# Mutating a minibinder against a bacterial Activator of Hsp90 ATPase homologue

The target is a bacterial Activator of Hsp90 ATPase homologue 1/2-like C-terminal domain-containing protein.

Target sequence: MSTTADREVVLSRIIDAPRELVFEAFTEVRHLSRWWGPEGFTTTTRSFEFRVGGVWDFVLHGPDGTDYPEWITWTEIVPPERIAMLHGESRDDPNAFESVLTFEPAGAATRIEMHTVFPTRELRDEAIEKYHAIEAGEQTLGNLAAYLTELVRQGAEG

Starting binder: SEGELFFRFLVLIAYLRRDVERNGGSSSARFVFTEEDRRRLERFLRRMRRYWRERYGAELDGFRVEDLVSLFERASPDARERFLAFLRAADEAQ

Structure prediction before any mutation:
């Protein structure tokens, strides 16, 4: 039995854009604010610095008006192929989970994979069962794909 | 900013690739990428390689002049005009 298998969630999607473009959609708040989050969610950023050791400190606003404080530390950046992050509710969240994004070419498109490892099986199960993390992650990647598809459809005019 | 410029370039390249797919990859013999256009593209790519190195400490791969000229020559007239307009604007802003 793998020591991490029962603590993992792996999501992937094909995005009809080159991997450099998919990668760049994570590197500035102006992009993240357009696509990050499940359907109906929005973000307000308190601070953002995209570098190893840098932080995205923000609030995720749910469609029912609930605010979720979010704290992401960028732990690895290998452009344009890989971003790793530690994701919690605050700087020192003991329940923070790790996510690794990879961007692999798939012809002219990109396969993005998000591999998340929770600190414990119980936290993974809670994320899935109570917070619907699989569906939320799929929607988030879907919003990224939709954002980039629309930009590409319009060309470089926007 | 250099980041915005690079992002727009990437969107434009993706747009051109999709445009070529839609028109079956046929080129018009009447559309030639001029020597001046080539010089603008070369200057632009040097600028983007510098941006990438300064931002990430790494070399930007995969945007070869010959490949981009080939892509341009297979694109529709509208897509070509958008590409040339982008290059001219980027060149004038330096």
């Amino acid at each position: 039995m793998s020591t991490t298998a029962d603590r993992e969630v792996v999501l992937s999607r094909i995005i009809d854009a080159p991997r450099e473009l998919v990668f760049e959609a994570f590197t500035e708040v102006r992009h993240l604010s357009r696509w990050w989050g499940p359907e109906g969610f929005t973000t307000t950023t308190r601070s953002f610095e995209f570098r190893v050791g840098g932080v995205w400190d923000f609030v995720l606003h749910g469609p029912d008006g609930t605010d979720y404080p979010e704290w992401i530390t960028w732990t690895e950046i290998v452009p344009p192929e890989r971003i790793a992050m530690l994701h919690g509710e605050s700087r020192d969240d003991p329940n923070a989970f790790e996510s690794v994004l990879t961007f692999e070419p798939a012809g002219a498109a990109t396969r993005i994979e998000m591999h998340t490892v929770f600190p414990t099986r119980e936290l993974r199960d809670e994320a899935i069962e109570k917070y619907h993390a699989i569906e939320a992650g799929e929607q988030t990647l879907g919003n990224l794909a939709a954002y980039l598809t629309e930009l590409v459809r319009q060309g470089a005019e926007g | 900013s250099e980041g915005e410029l690079f992002f727009r370039f990437l969107v434009l390249i993706a747009y051109l690739r999709r445009d070529v797919e839609r028109n079956g990859g046929s080129s018009s013999a009447r559309f030639v990428f001029t020597e001046e256009d080539r010089r603008r593209l070369e200057r632009f790519l040097r600028r983007m390689r510098r941006y990438w190195r300064e931002r990430y400490g790494a070399e930007l791969d995969g945007f070869r002049v010959e490949d981009l000229v080939s892509l341009f020559e297979r694109a529709s007239p509208d897509a070509r005009e958008r590409f040339l307009a982008f290059l001219r604007a980027a060149d004038e802003a330096q």

All structures and outcomes here are computed predictions, plausible but never checked by measurement.

## E4D/E21R

Is predicted binding better after E4D/E21R, or not?

Better, yes. On the binder's first helix, the shorter Asp4 keeps the salt bridge to target Arg30. Glu21 only grazes target Ala108, whereas Arg21 pairs with target Asp16. Binder Val11 also gains contact with target Val152. The new charge pair may help, but neither mutation is tested alone. Both carry forward.

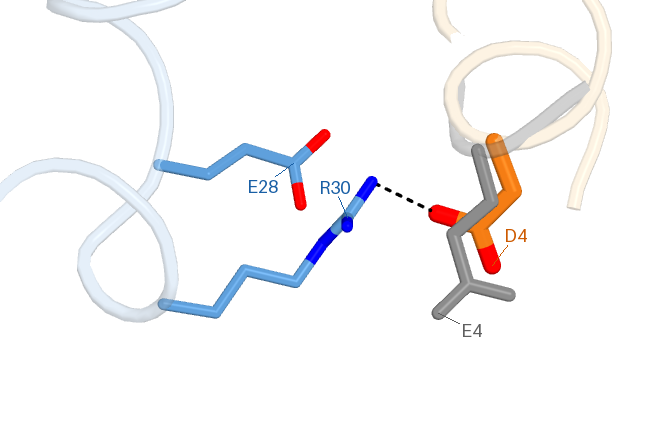
E4D, with the old side chain in gray, the new one in orange, and target Glu28 and Arg30 in blue. Only one of the repeated predictions is pictured each time, with dashes for its possible hydrogen bonds; only those that persist from model to model count as bonds in the text.

## W52V/F63R

True or false: W52V/F63R would cost the binder some predicted binding.

True, much is lost, and the variant is dropped. Trp52, on the binder's second helix, covers target Phe23, Pro79 and Pro80, which the small valine fails to hold. In a binder loop, Arg63 forms a salt bridge with target Glu20, where Phe63 rests. That pairing probably cannot make up for the missing aromatic surfaces.

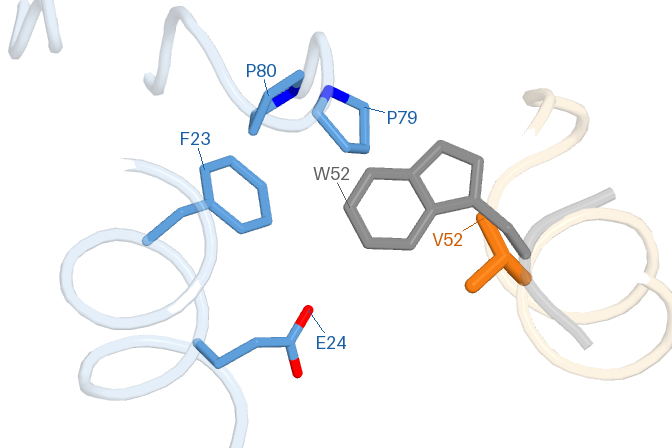
W52V beside target Phe23, Glu24, Pro79 and Pro80.

## L10V/Y56H

Does L10V/Y56H retain less predicted affinity than the best design so far?

Yes, it retains less, so neither mutation stays. On the binder's first helix, Val10 keeps target Leu21 but trades Glu20 for Pro18. On the second, His56 preserves tyrosine's hydrogen bond to target Glu24 but trades Phe50 for Thr27. Binder Arg18 also loses its salt bridge to target Asp16. The smaller side chains may fill this surface less well.

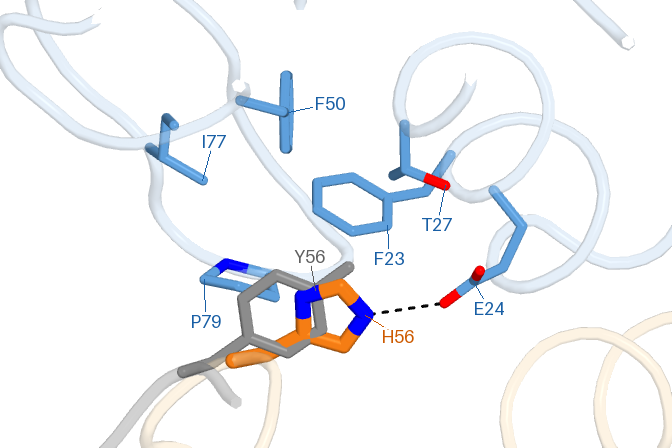
Y56H among target Phe23, Glu24, Thr27, Phe50 and Pro79.

## R18A

Is the R18A variant worth pursuing for binding?

Not for binding, which is predicted to be about unchanged. Alanine gives up the first-helix arginine's salt bridge and backbone hydrogen bond to target Asp16, plus its contact with Val152. These seem to add little, perhaps because binder Arg21 also pairs with that aspartate. Arg18 stays.

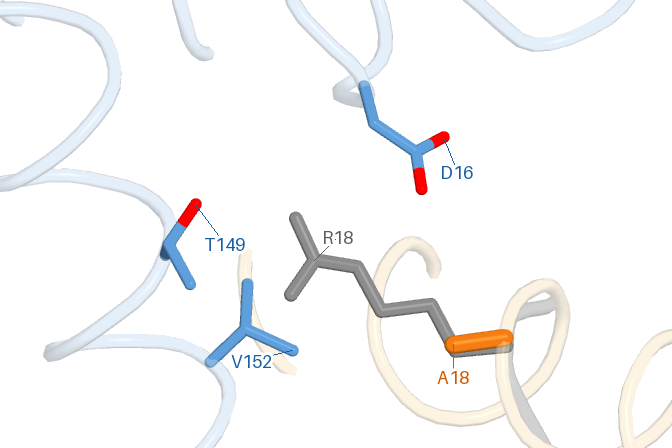
R18A near target Asp16, Thr149 and Val152.

## Y15N

Could you tell me whether Y15N improves affinity for the target?

No, predicted affinity is roughly steady, and the binder keeps Tyr15. This first-helix ring lies against target Ala156, while asparagine meets Gly155 and hydrogen-bonds to the backbone of Val152 and Arg153. Losses elsewhere, including binder Arg18's salt bridge, may cancel those gains.

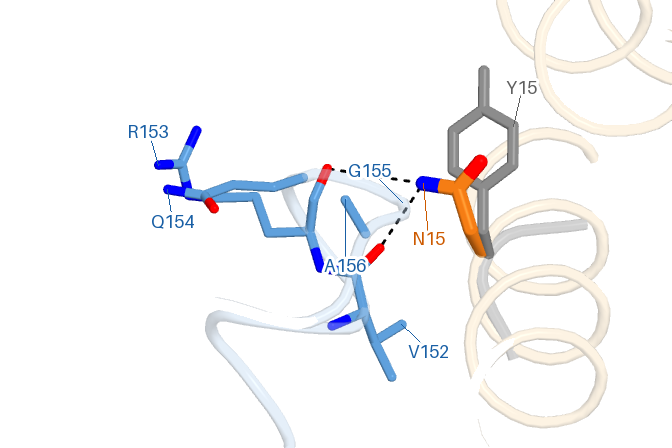
Y15N alongside target Val152 through Ala156.

## D61Y

Is modelled binding better after D61Y, or not?

Not better; it is about the same. Aspartate and tyrosine alike only skim target Glu20 from this binder loop, so the ring apparently finds little to grip. Asp61 remains.

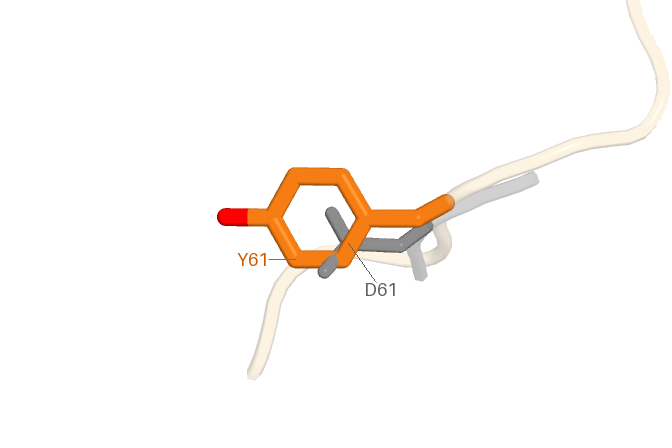
D61Y, with no target residue close enough to be drawn.

## L10D/Y56M

True or false: L10D/Y56M would cost the binder some computed binding.

True, a great deal, and the variant is discarded. Binder Asp10 still touches target Leu21 but brings a negative charge near Glu24. Binder Met56 loses tyrosine's hydrogen bond to that same glutamate, along with its contacts to target Phe23 and Phe50. Repulsion and poorer packing could both contribute.

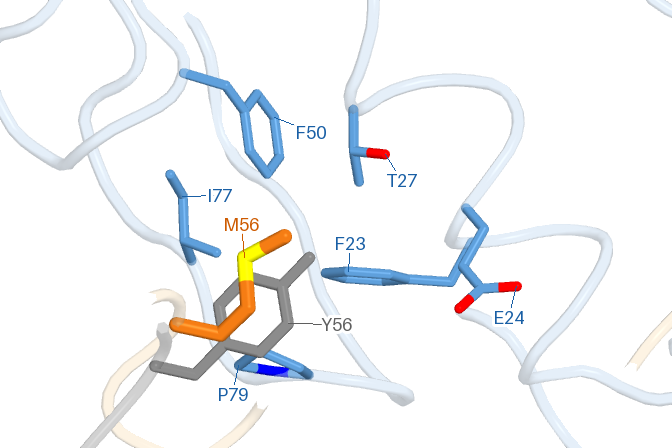
Y56M among target Phe23, Glu24, Thr27, Phe50 and Pro79.

## G62A

Does G62A retain less predicted affinity than the best design so far?

No, it holds more, and the mutation carries forward. The binder's loop glycine has no lasting target contact, and alanine merely brushes target Glu20. Contacts hardly explain the gain, though alanine may stiffen the loop.

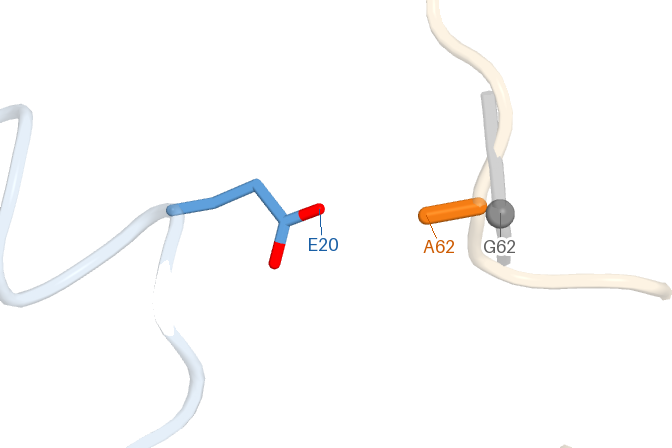
G62A near target Glu20.

## F7N/R82W

Is the F7N/R82W variant worth pursuing for binding?

No, it is predicted to bind worse and is set aside. Phe7, on the binder's first helix, nestles among target Leu21, Glu24, His31 and Leu151, whereas asparagine offers only a hydrogen bond to His31. On the binder's fourth helix, Trp82 lies against target Gly155 and Ala156 but lacks arginine's hydrogen bond to the Ala156 backbone. Vacating the phenylalanine's partly hydrophobic site is a plausible cause, though it is not isolated.

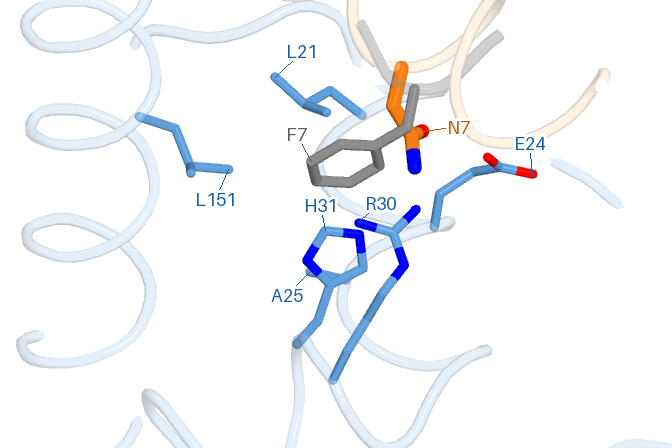
F7N among target Leu21, Glu24, His31 and Leu151.

## W52Y/R82L

Would you tell me whether W52Y/R82L improves affinity?

Yes, predicted affinity improves, making this the best design so far. Binder Tyr52 keeps target Pro79 but releases Pro80. Binder Leu82 stays against target Ala156, without arginine's hydrogen bond or its contact with Glu157. Meanwhile, binder Tyr15 and Tyr56 gain packing against target Val152 and Glu24, respectively. The pair may let neighbouring side chains settle more closely.

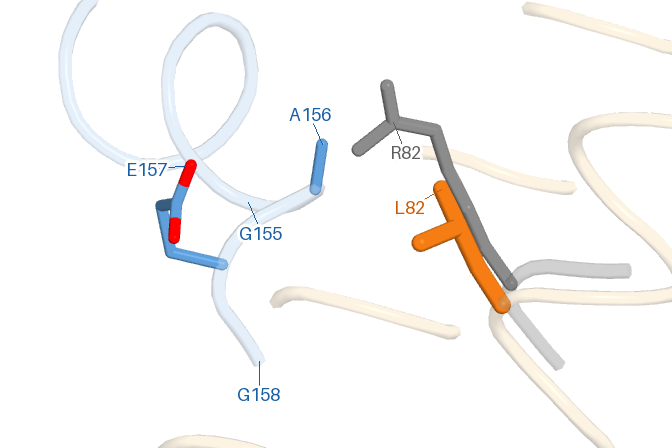
R82L alongside target Gly155 through Gly158.

## F6D/Y52W

Is predicted binding better after F6D/Y52W, or not?

Not better. It is worse, and neither mutation is kept. Phe6, on the binder's first helix, leans on target Glu24, while aspartate makes no stable contact, plausibly because this acidic surface disfavors it. Binder Trp52 adds target Glu20, Phe23 and Pro80 to the Pro79 contact, yet that wider reach does not rescue the variant.

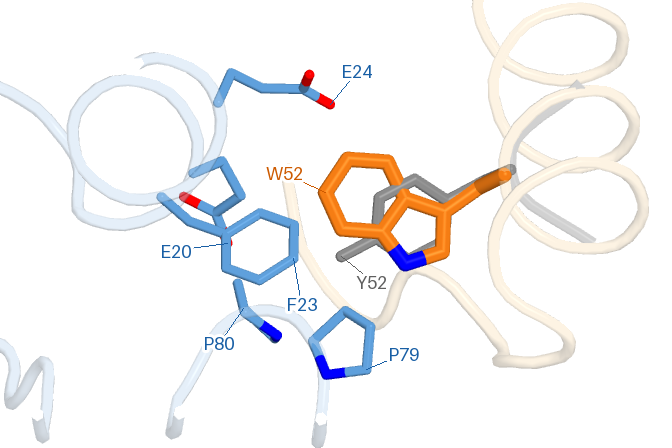
Y52W beside target Glu20, Phe23, Pro79 and Pro80.

## F7Y/R55Y

True or false: F7Y/R55Y would cost the binder some modelled binding.

True, and the loss is large, so both are dropped. Binder Tyr7 gains a hydrogen bond to target Tyr147 and keeps Leu21, His31 and Leu151, but loses Glu24. Position 55, on the binder's second helix, only grazes the target with either residue. The site around position 7 may accommodate a hydroxyl poorly, although R55Y could share the blame.

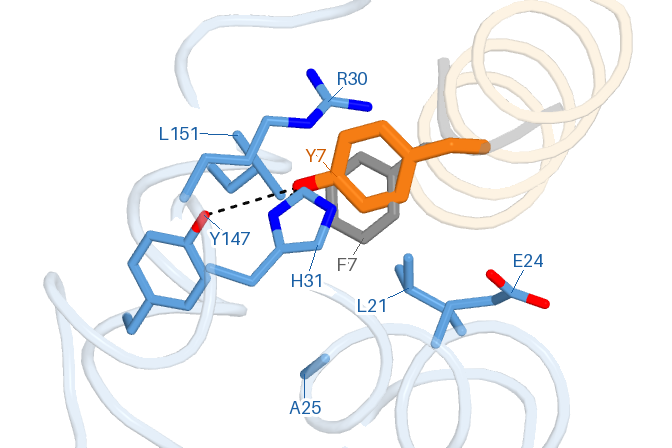
F7Y among target Leu21, Glu24, His31, Tyr147 and Leu151.

## V11S/L60R

Does V11S/L60R retain less predicted affinity than the best design so far?

Yes, far less, and it goes no further. Val11, on the binder's first helix, fits against target Leu21, Leu151 and Val152, a hydrophobic patch that small, polar serine scarcely reaches. Binder loop residue Leu60 only brushes target Glu20; arginine forms a salt bridge there and touches Pro80, but approaches the target's positive Arg19. Lost packing and repulsion probably outweigh the new pairing.

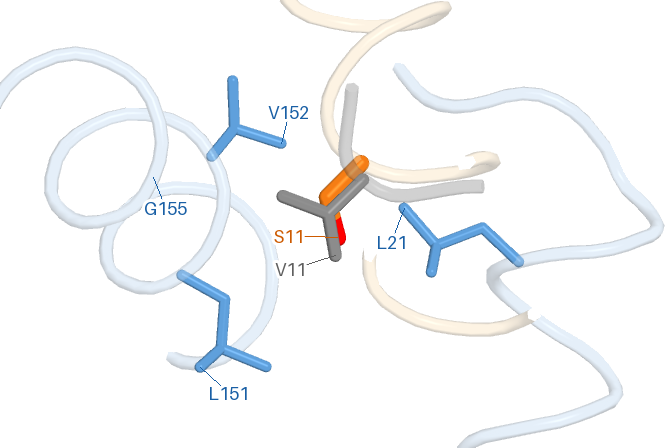
V11S facing target Leu21, Leu151 and Val152.

## Y52W/A58L

Is the Y52W/A58L variant worth pursuing for binding?

No, it is expected to bind worse and is left behind. Binder Trp52 adds target Pro80, and loop residue Leu58 presses on target Pro79, which alanine hardly meets. However, binder Leu10 and Tyr56 lose packing against target Glu24, and binder Ala14 loses target Val152. Extra bulk may shift the binder's seating.

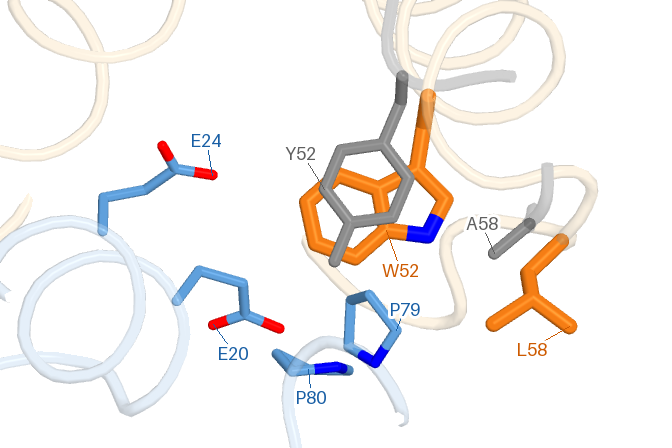
Y52W/A58L near target Glu20, Glu24, Pro79 and Pro80.

## A58I

Could you tell me whether A58I improves affinity?

No, computed affinity drops, so the binder keeps Ala58. Isoleucine makes fuller contact with target Pro79, but binder Leu10 and Tyr56 again lose packing against target Glu24. This lone mutation supports the idea that bulk here disturbs more useful contacts.

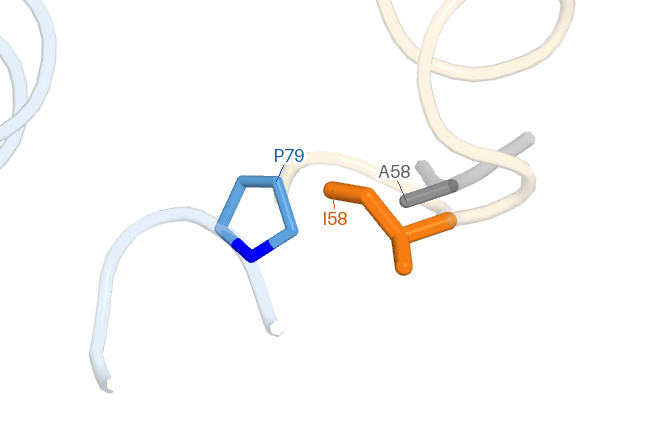
A58I beside target Pro79.

## R21A

Is predicted binding better after R21A, or not?

Not better; it is essentially unchanged, and binder Arg21 stays. Alanine removes the salt bridge to target Asp16, which therefore seems dispensable here. The earlier gain from E4D/E21R may owe more to the binder acquiring Asp4 or shedding Glu21.

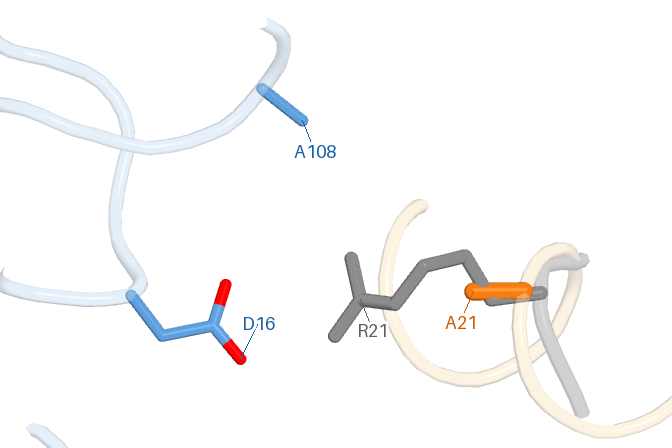
R21A near target Asp16 and Ala108.

## E4D/E21R/W52Y/G62A/R82L

The best design overall carries these mutations. It is predicted to bind far better than the start, and its interface is modelled with confidence.

Final binder: SEGDLFFRFLVLIAYLRRDVRRNGGSSSARFVFTEEDRRRLERFLRRMRRYYRERYGAELDAFRVEDLVSLFERASPDARELFLAFLRAADEAQ

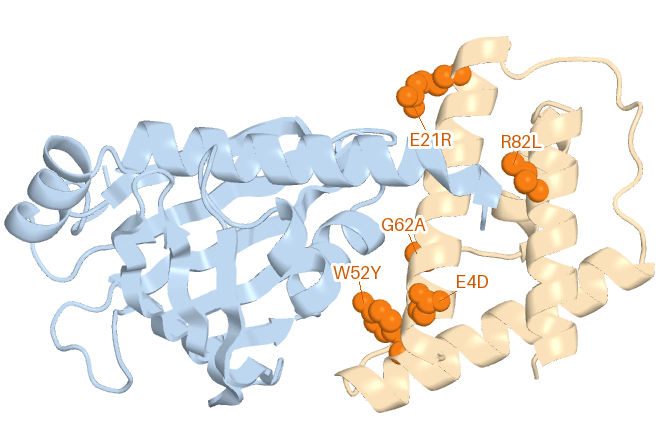
The final complex, with the target pale blue, the binder pale orange and side chains that differ from the start as orange spheres.

## What does this target want from a binder?

The predictions favor a hydrophobic face on the binder's first helix. Phe7, Leu10 and Val11 gather around target Leu21 and extend toward Leu151 and Val152, while binder Phe6 covers target Glu24. On the second helix they favor aromatics: Tyr52 against target Pro79, and Tyr56 against target Phe23 and Phe50 with a hydrogen bond to Glu24. Most of this evidence comes from paired mutations, so individual contributions are uncertain.

Around that core, the favored binder has alanines at loop positions 58 and 62, Leu82 against target Ala156, and an acidic residue at position 4 facing target Arg30. Either binder arginine near target Asp16 appears replaceable while the other remains.

The predictions argue against acidic side chains near target Glu24, polar replacements at binder positions 7 and 11, a small residue at 52, and bulk at 58. A new salt bridge or hydrogen bond does not appear to repay lost packing in the core.